The target is a MIP18 family-like domain-containing protein from Bacilli.

Target sequence: MDEALKENLIGALENVIDPELGIDIVNLGLIYDVDLNEEGTAIVTMTLTAMGCPLAGHIEADVKAALSDIPEVKDTQVNIVWSPPWSKDKMSRYAKIALGIPD

Starting nanobody binder, numbered sequentially along its chain: EVQLVESGGGLVKPGGSLRLSCAASGFTFSSSTMAWFRQAPGKEREFVSKINFRRRTFYADSVKGRFTISRDNAKNSLYLQMNSLRAEDTAVYYCARFTYDGLKIDLIWGQGTLVTVSS

Predicted structure:
């Protein structure tokens, strides 16, 4: 996958907002990998802020919906992983500023 | 060299309007997520608004309905229309560019433009 297409996929994922935090899942550091195979399947490897997060099912549907607007994407597979575990250190500077979290 | 140069700041009375501009160079503006932040004296810098390369916009709650972010990709320029200004909007306003190293996201800042809202 070329870098321009990867940036498009990341940009679309920035539209997926964690409803408790009000910050997109990319800036929260929840996305570990994004790839697109030759068959047009986007493969998103991501985590959640805690196991048993009540929004896990909604996030998967939201990811699929966000990527469906990308012409090269025919299908989306979301892989939720728990290793490495998420931490506040994975957030971008924007996310930390928006949430009032010290570096 | 990446450059972000803000302009349009000044003194305005409460209820007034200002339009801030940010002239960008040294990167592909049309593919970048851009943002406005502000810093009031004695306070930490805070998020105001961002606009991605697909023109989707996001606003801090304190400015929703009063501020409008926009971009002109032909002029490599970012704008912030500020209406219904209040004293608490007094701050230095910074243009910012989101940078990506894989999935790591950081910010590059402009030098700032001062907005003072005072009767």
């Amino acid at each position: 996958m070329d870098e321009a297409l990867k940036e498009n996929l990341i940009g679309a994922l920035e539209n997926v907002i964690d409803p408790e935090l009000g910050i997109d899942i990319v800036n929260l550091g929840l996305i570990y990998d994004v790839d697109l195979n030759e068959e047009g399947t986007a493969i998103v490897t991501m985590t959640l802020t805690a196991m048993g997060c009540p929004l896990a099912g909604h996030i998967e549907a939201d990811v699929k919906a966000a990527l469906s607007d990308i012409p090269e994407v025919k299908d989306t597979q979301v892989n939720i992983v728990w290793s490495p575990p998420w931490s506040k250190d994975k957030m971008s500077r924007y996310a930390k500023i928006a949430l009032g979290i010290p570096d | 060299e990446v450059q972000l140069v803000e302009s349009g700041g000044g003194l305005v009375k409460p209820g007034g309007s200002l339009r801030l501009s940010c002239a960008a160079s040294g990167f592909t503006f049309s593919s970048s997520t851009m943002a406005w932040f502000r810093q009031a004296p004695g306070k930490e810098r805070e998020f105001v608004s961002k606009i991605n390369f697909r023109r989707r916009t996001f606003y801090a709650d304190s400015v929703k309905g009063r501020f409008t972010i926009s971009r002109d990709n032909a002029k490599n320029s970012l704008y912030l229309q500020m209406n219904s200004l209040r004293a608490e909007d007094t701050a230095v306003y910074y243009c910012a560019r989101f940078t990506y190293d894989g999935l790591k996201i950081d910010l590059i800042w402009g030098q700032g433009t001062l907005v003072t809202v005072s009767s």

All structures and binding outcomes here are computed predictions, not measurements.

## Candidate 1

Q: Binder Arg56 rests against target Asn15, Tyr100 hydrogen-bonds to target Glu14, and Ile105 touches target Val26, Asn27 and Ser92. What happens to binding with p.Arg56Ile + p.Tyr100Arg + p.Ile105Val?

A: Predicted binding increases, and all three replacements carry forward. Arg100 forms salt bridges with target Glu7 and Glu14 and touches Ile10, while Ile56 only grazes Asn15 and Val105 loses Val26. Charge pairing plausibly helps, though no replacement is tested alone.

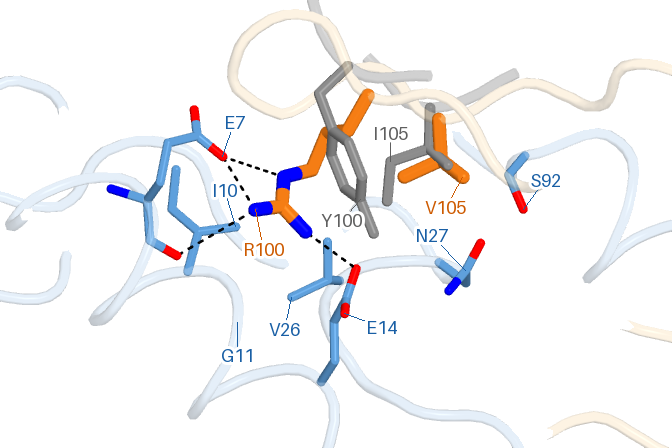
Binder p.Ile105Val + p.Tyr100Arg (old gray, new orange), with target residues in blue, including Glu7, Glu14 and Asn27. Only one of the repeated predictions is pictured each time, with dashes for its possible hydrogen bonds; only those that persist from model to model count as bonds in the text.

## Candidate 2

Q: Binder Lys50 pairs with target Asp24 and touches Tyr94; binder Leu103 nestles against target Ile10, Ile31 and Tyr32. Is p.Lys50Tyr + p.Leu103Trp expected to bind less well than the best design so far?

A: Yes, much weaker binding is predicted, and the candidate is dropped. No reliable pose emerges. Removing a salt bridge and crowding a hydrophobic patch are both possible causes.

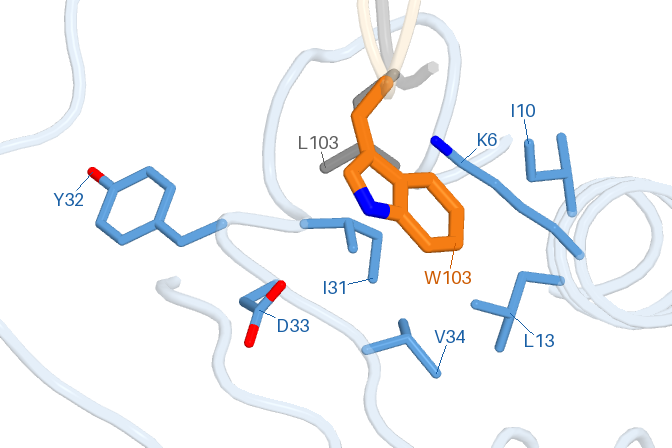
Binder p.Leu103Trp beside target Ile10, Ile31 and Tyr32.

## Candidate 3

Q: Binder Arg100 bridges target Glu7 and Glu14, Asp106 grazes target Arg93, and Leu107 meets target Arg93 and Tyr94. Can I order p.Arg100Phe + p.Asp106Trp + p.Leu107Trp without worrying about losing binding?

A: No, predicted binding drops sharply, so none is kept. The binder's placement is uncertain. Phenylalanine cannot form salt bridges, and the tryptophans may be too bulky.

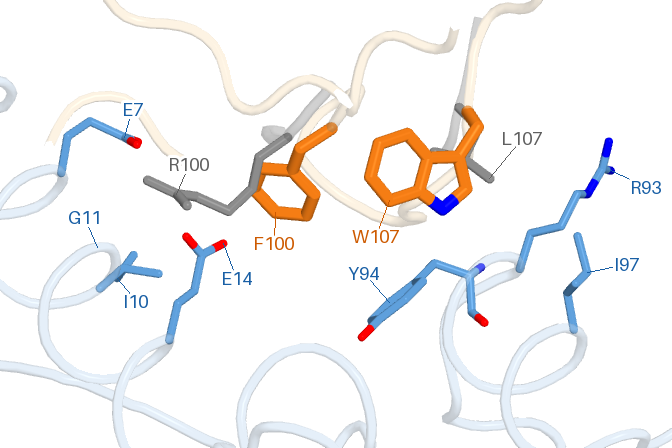
Binder p.Arg100Phe + p.Leu107Trp, overlaid on the earlier pose, with target Glu7, Glu14, Arg93 and Tyr94.

## Candidate 4

Q: Does p.Arg100Gly + p.Leu107Trp, changing the binder's partners for the target glutamates and for Arg93 and Tyr94, weaken predicted binding?

A: Yes, greatly, by prediction, and it is discarded. No dependable complex appears even with binder Asp106 retained. Lost charge, a looser loop or added bulk could be responsible.

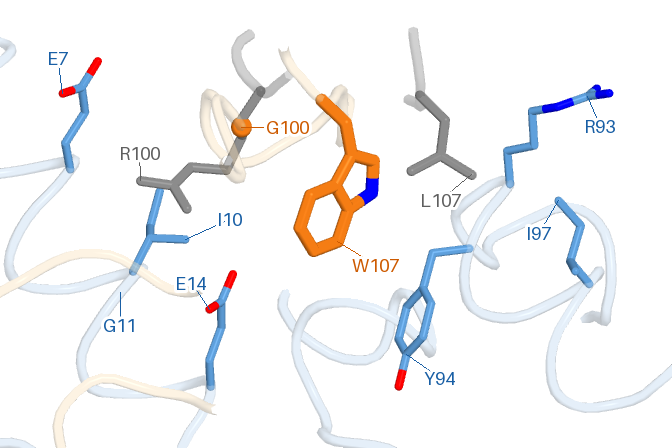
Binder p.Arg100Gly + p.Leu107Trp with target Glu7, Glu14, Arg93 and Tyr94.

## Candidate 5

Q: Binder Phe98 lies against target Tyr94, and Val105 against target Asn27 and Ser92. Would p.Phe98Trp + p.Val105His hurt how this binder sticks?

A: Yes, it's predicted to hurt badly, and neither stays. The pose is unresolved, but both side chains grow, perhaps beyond the available room.

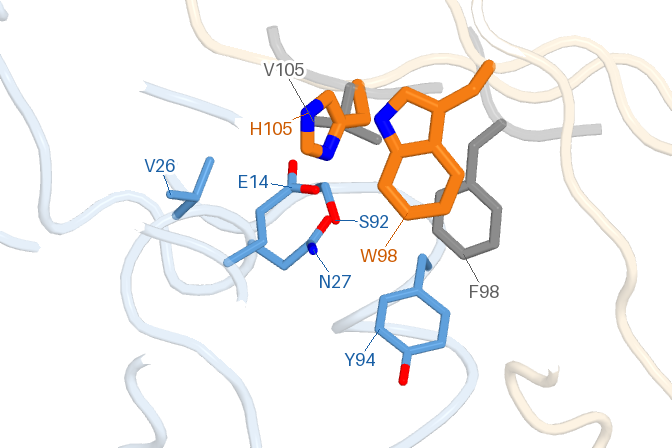
Binder p.Val105His + p.Phe98Trp with target Asn27, Ser92 and Tyr94.

## Candidate 6

Q: Binder Ile56 grazes target Asn15, Phe98 meets target Tyr94, and Arg100 holds the target glutamates. What happens with p.Ile56Leu + p.Phe98Trp + p.Arg100His?

A: Computed binding decreases steeply, and the candidate is set aside. No trustworthy pose results. Histidine, shorter and mostly neutral, probably replaces arginine poorly, and Trp98 is again suspect.

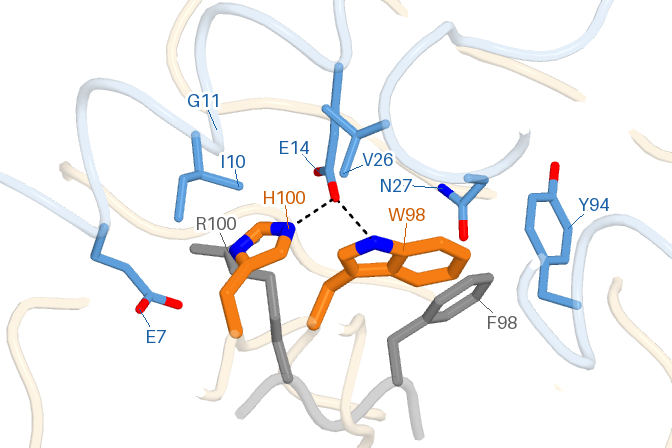
Binder p.Arg100His + p.Phe98Trp with target Glu7, Glu14 and Tyr94.

## Candidate 7

Q: Binder Leu103 covers target Ile10, Ile31 and Tyr32, while Asp106 skims target Arg93. Is weaker binding predicted for p.Leu103His + p.Asp106Tyr?

A: Yes, far weaker binding is predicted, so both are dropped. His103 touches Tyr32 and hydrogen-bonds to its backbone but leaves both isoleucines; Tyr106 finds no lasting partner. Elsewhere, contacts appear with target Glu14, Gly11 and Asn27 and vanish with Ala98 and Arg93. The gains may not repay the lost hydrophobic packing.

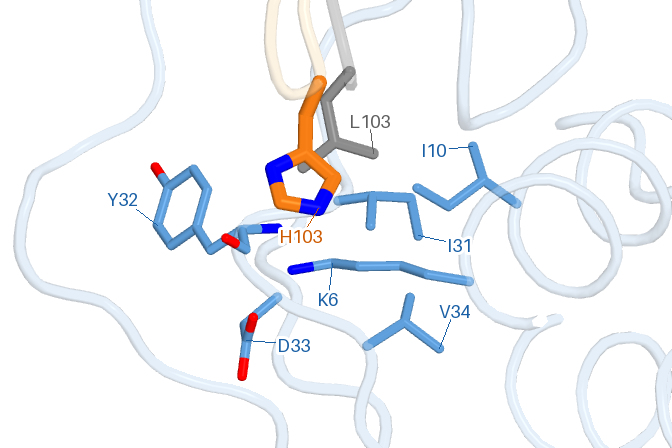
Binder p.Leu103His with target Ile10, Ile31 and Tyr32.

## Candidate 8

Q: Binder Thr33 and Gly102 brush target Glu14 and Ile10, respectively, and binder Leu103 occupies the hydrophobic patch. Can I safely order p.Thr33Ile + p.Gly102Asp + p.Leu103Met?

A: No, binding is expected to fall substantially, and none is kept. Ile33 presses against Glu14, Asp102 forms a salt bridge with target Lys6, and Met103 retains leucine's partners. Binder Phe47 loses target Ala98, and Val105 loses target Asn27. These contacts don't readily explain so large a drop.

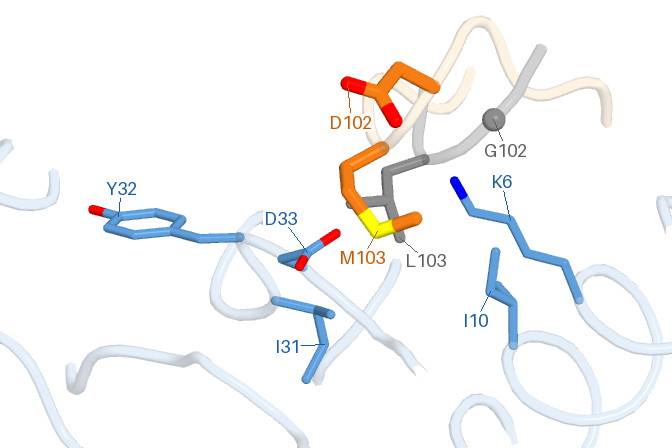
Binder p.Leu103Met + p.Gly102Asp with target Lys6, Ile10, Ile31 and Tyr32.

## Candidate 9

Q: Binder Asn52 skims target Asn15, Val105 meets target Asn27 and Ser92, and Leu107 meets target Arg93 and Tyr94. Does p.Asn52Tyr + p.Val105Gly + p.Leu107Thr weaken predicted binding?

A: Yes, modelled binding is far weaker, so the candidate goes. Its pose is unreliable. Shrinking two hydrophobic side chains may remove packing, and tyrosine may crowd Asn15.

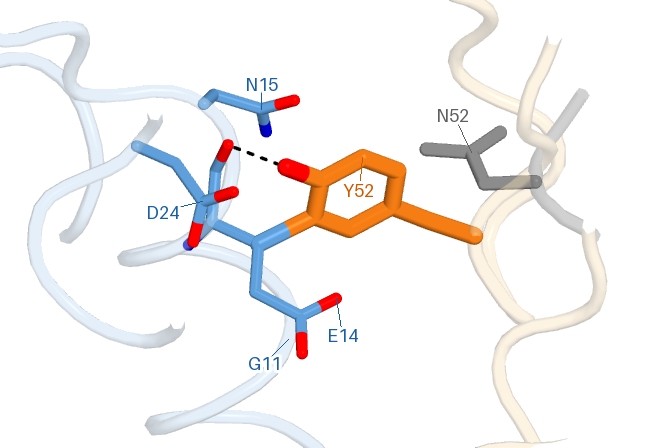
Binder p.Asn52Tyr with target Glu14, Asn15 and Asp24.

## Candidate 10

Q: Binder Arg100 engages the target's glutamates, and Leu103 its hydrophobic patch. Would p.Arg100Tyr + p.Leu103Arg hurt binding?

A: Yes, it's predicted to hurt severely, and neither stays. No convincing pose forms. Restoring tyrosine forfeits the salt bridges, while Arg103 would likely put charge against nonpolar surface.

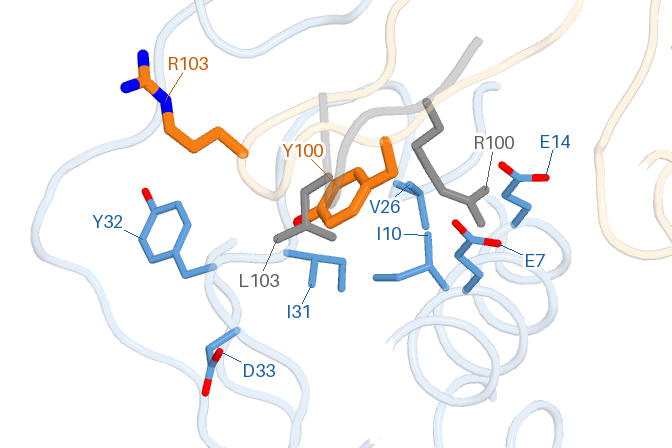
Binder p.Arg100Tyr + p.Leu103Arg with target Glu7, Glu14, Ile31 and Tyr32.

## Candidate 11

Q: Binder Phe98 touches target Tyr94, and Arg100 reaches target Glu7, Ile10 and Glu14. What happens with p.Phe98Met + p.Arg100Ser?

A: Predicted binding decreases greatly, and both are discarded. The complex is uncertain; losing an aromatic ring, a long positive side chain, or both may be why.

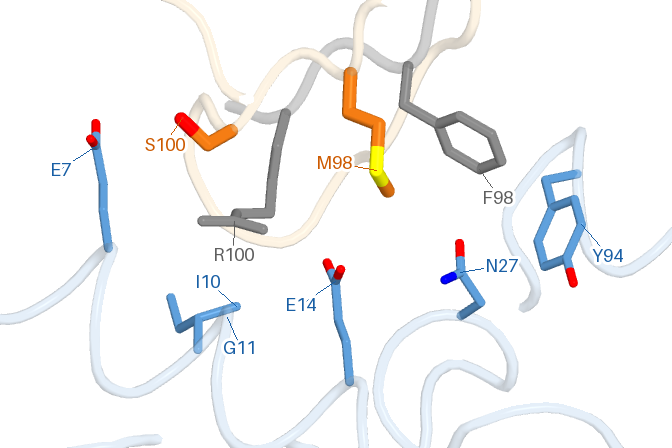
Binder p.Arg100Ser + p.Phe98Met with target Glu7, Glu14 and Tyr94.

## Candidate 12

Q: Binder Ile56 brushes target Asn15, and Leu107 leans on target Arg93 and Tyr94. Is poorer binding expected from p.Ile56Pro + p.Leu107Thr?

A: Yes, much poorer binding is expected, so neither is kept. The binder cannot be placed reliably. Proline may distort CDR2, and threonine offers less nonpolar surface.

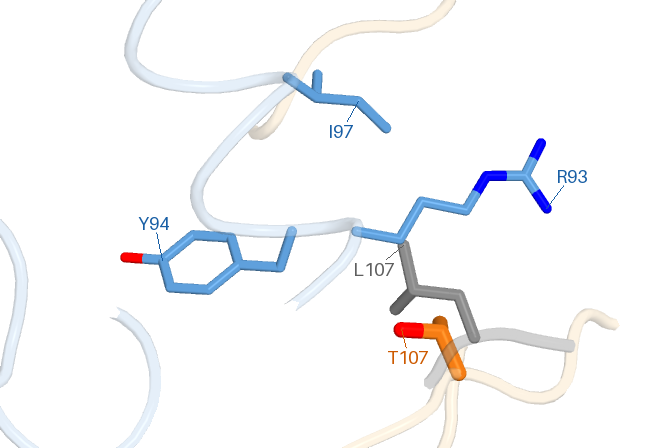
Binder p.Leu107Thr with target Arg93, Tyr94 and Ile97.

## Candidate 13

Q: Binder Lys50 pairs with target Asp24, Asp106 grazes target Arg93, and Leu107 touches target Arg93 and Tyr94. Can I order p.Lys50Trp + p.Asp106Trp + p.Leu107Tyr without losing binding?

A: No, computed binding plunges, and the candidate is dropped. No credible pose emerges. The Asp24 salt bridge becomes impossible, and three aromatics may overcrowd the region.

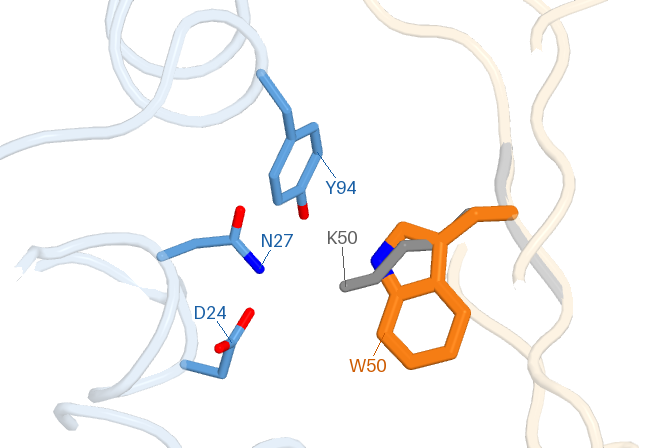
Binder p.Lys50Trp, overlaid on the earlier pose, with target Asp24, Asn27 and Tyr94.

## Candidate 14

Q: Binder Arg54 just reaches target Asn15, and binder Asp101 has no consistent target partner. Does p.Arg54Asp + p.Asp101Glu weaken predicted binding?

A: No, it strengthens predicted binding and becomes the best design so far. Asp54 still only grazes Asn15, and Glu101 remains unengaged, so contacts don't explain the gain.

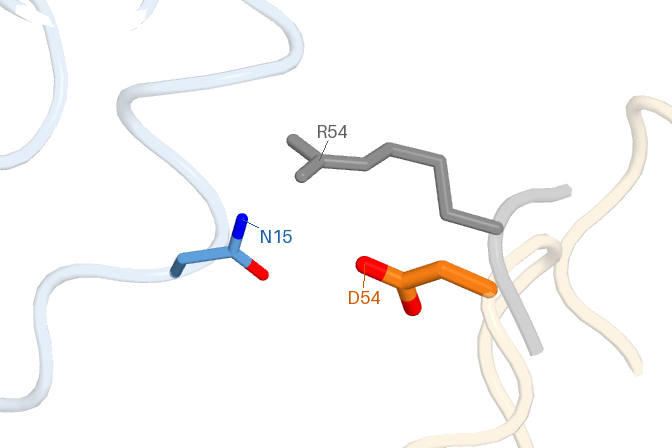
Binder p.Arg54Asp beside target Asn15.

## Candidate 15

Q: Neither Phe53 nor Thr99 of the binder holds a lasting target contact. Would p.Phe53Lys + p.Thr99Val hurt binding?

A: No, it's actually predicted to help, and both carry forward. Neither new residue engages the target, but the backbone of binder Gly102 gains a hydrogen bond to target Glu7, suggesting an indirect adjustment of CDR3.

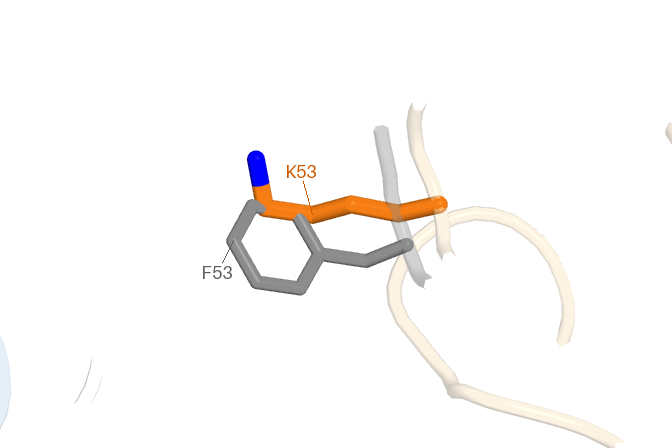
Binder p.Phe53Lys, with no target residue close enough to draw.

## Candidate 16

Q: Binder Gly102 hydrogen-bonds through its backbone to target Glu7, and Val105 touches target Asn27 and Ser92. What happens with p.Gly102Val + p.Val105His?

A: Predicted binding decreases sharply, and neither is kept. Both positions lose their steady contacts, though binder Phe37 gains target Tyr94. Larger residues may disturb how the loop sits.

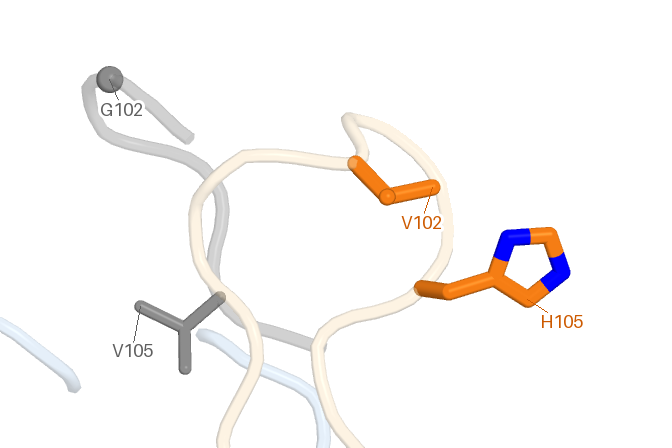
Binder p.Val105His + p.Gly102Val, with the old binder overlaid on the new pose and no target residue close enough to draw.

## What this target wants

Candidate 15 is best overall, with far better predicted binding than the start. It carries p.Phe53Lys + p.Arg54Asp + p.Arg56Ile + p.Thr99Val + p.Tyr100Arg + p.Asp101Glu + p.Ile105Val.

Final sequence: EVQLVESGGGLVKPGGSLRLSCAASGFTFSSSTMAWFRQAPGKEREFVSKINKDRITFYADSVKGRFTISRDNAKNSLYLQMNSLRAEDTAVYYCARFVREGLKVDLIWGQGTLVTVSS

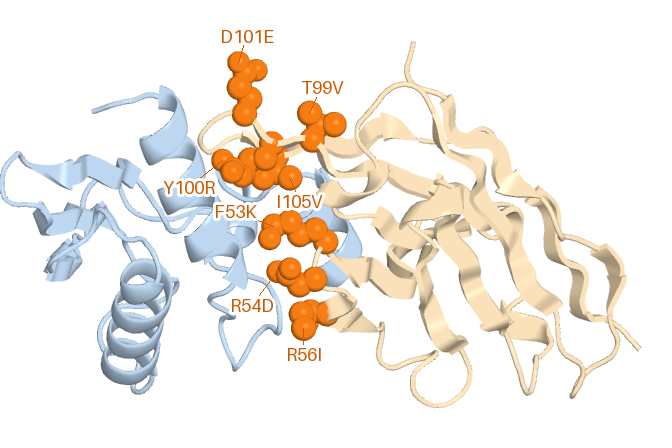
The final complex, with the target pale blue, the binder pale orange and side chains differing from the start as orange spheres.

The predictions favor positive binder side chains facing target acids: Arg100 at Glu7 and Glu14, and Lys50 at Asp24. They also favor moderately sized hydrophobic residues in CDR3: Leu103 against target Ile10, Ile31 and Tyr32, Val105 against target Asn27 and Ser92, and Phe98 and Leu107 against target Tyr94. Binder Gly102 contributes a backbone hydrogen bond. The binder's aromatic Phe37, Phe47, Phe58 and Trp109, never varied, together cover target Ile17, Tyr94, Ile97 and Ala98.

The predictions disfavor combinations that remove those positive charges or make the CDR3 packing residues bulkier or more polar, while peripheral changes can help. Every candidate combines replacements, so each single-position preference remains an inference.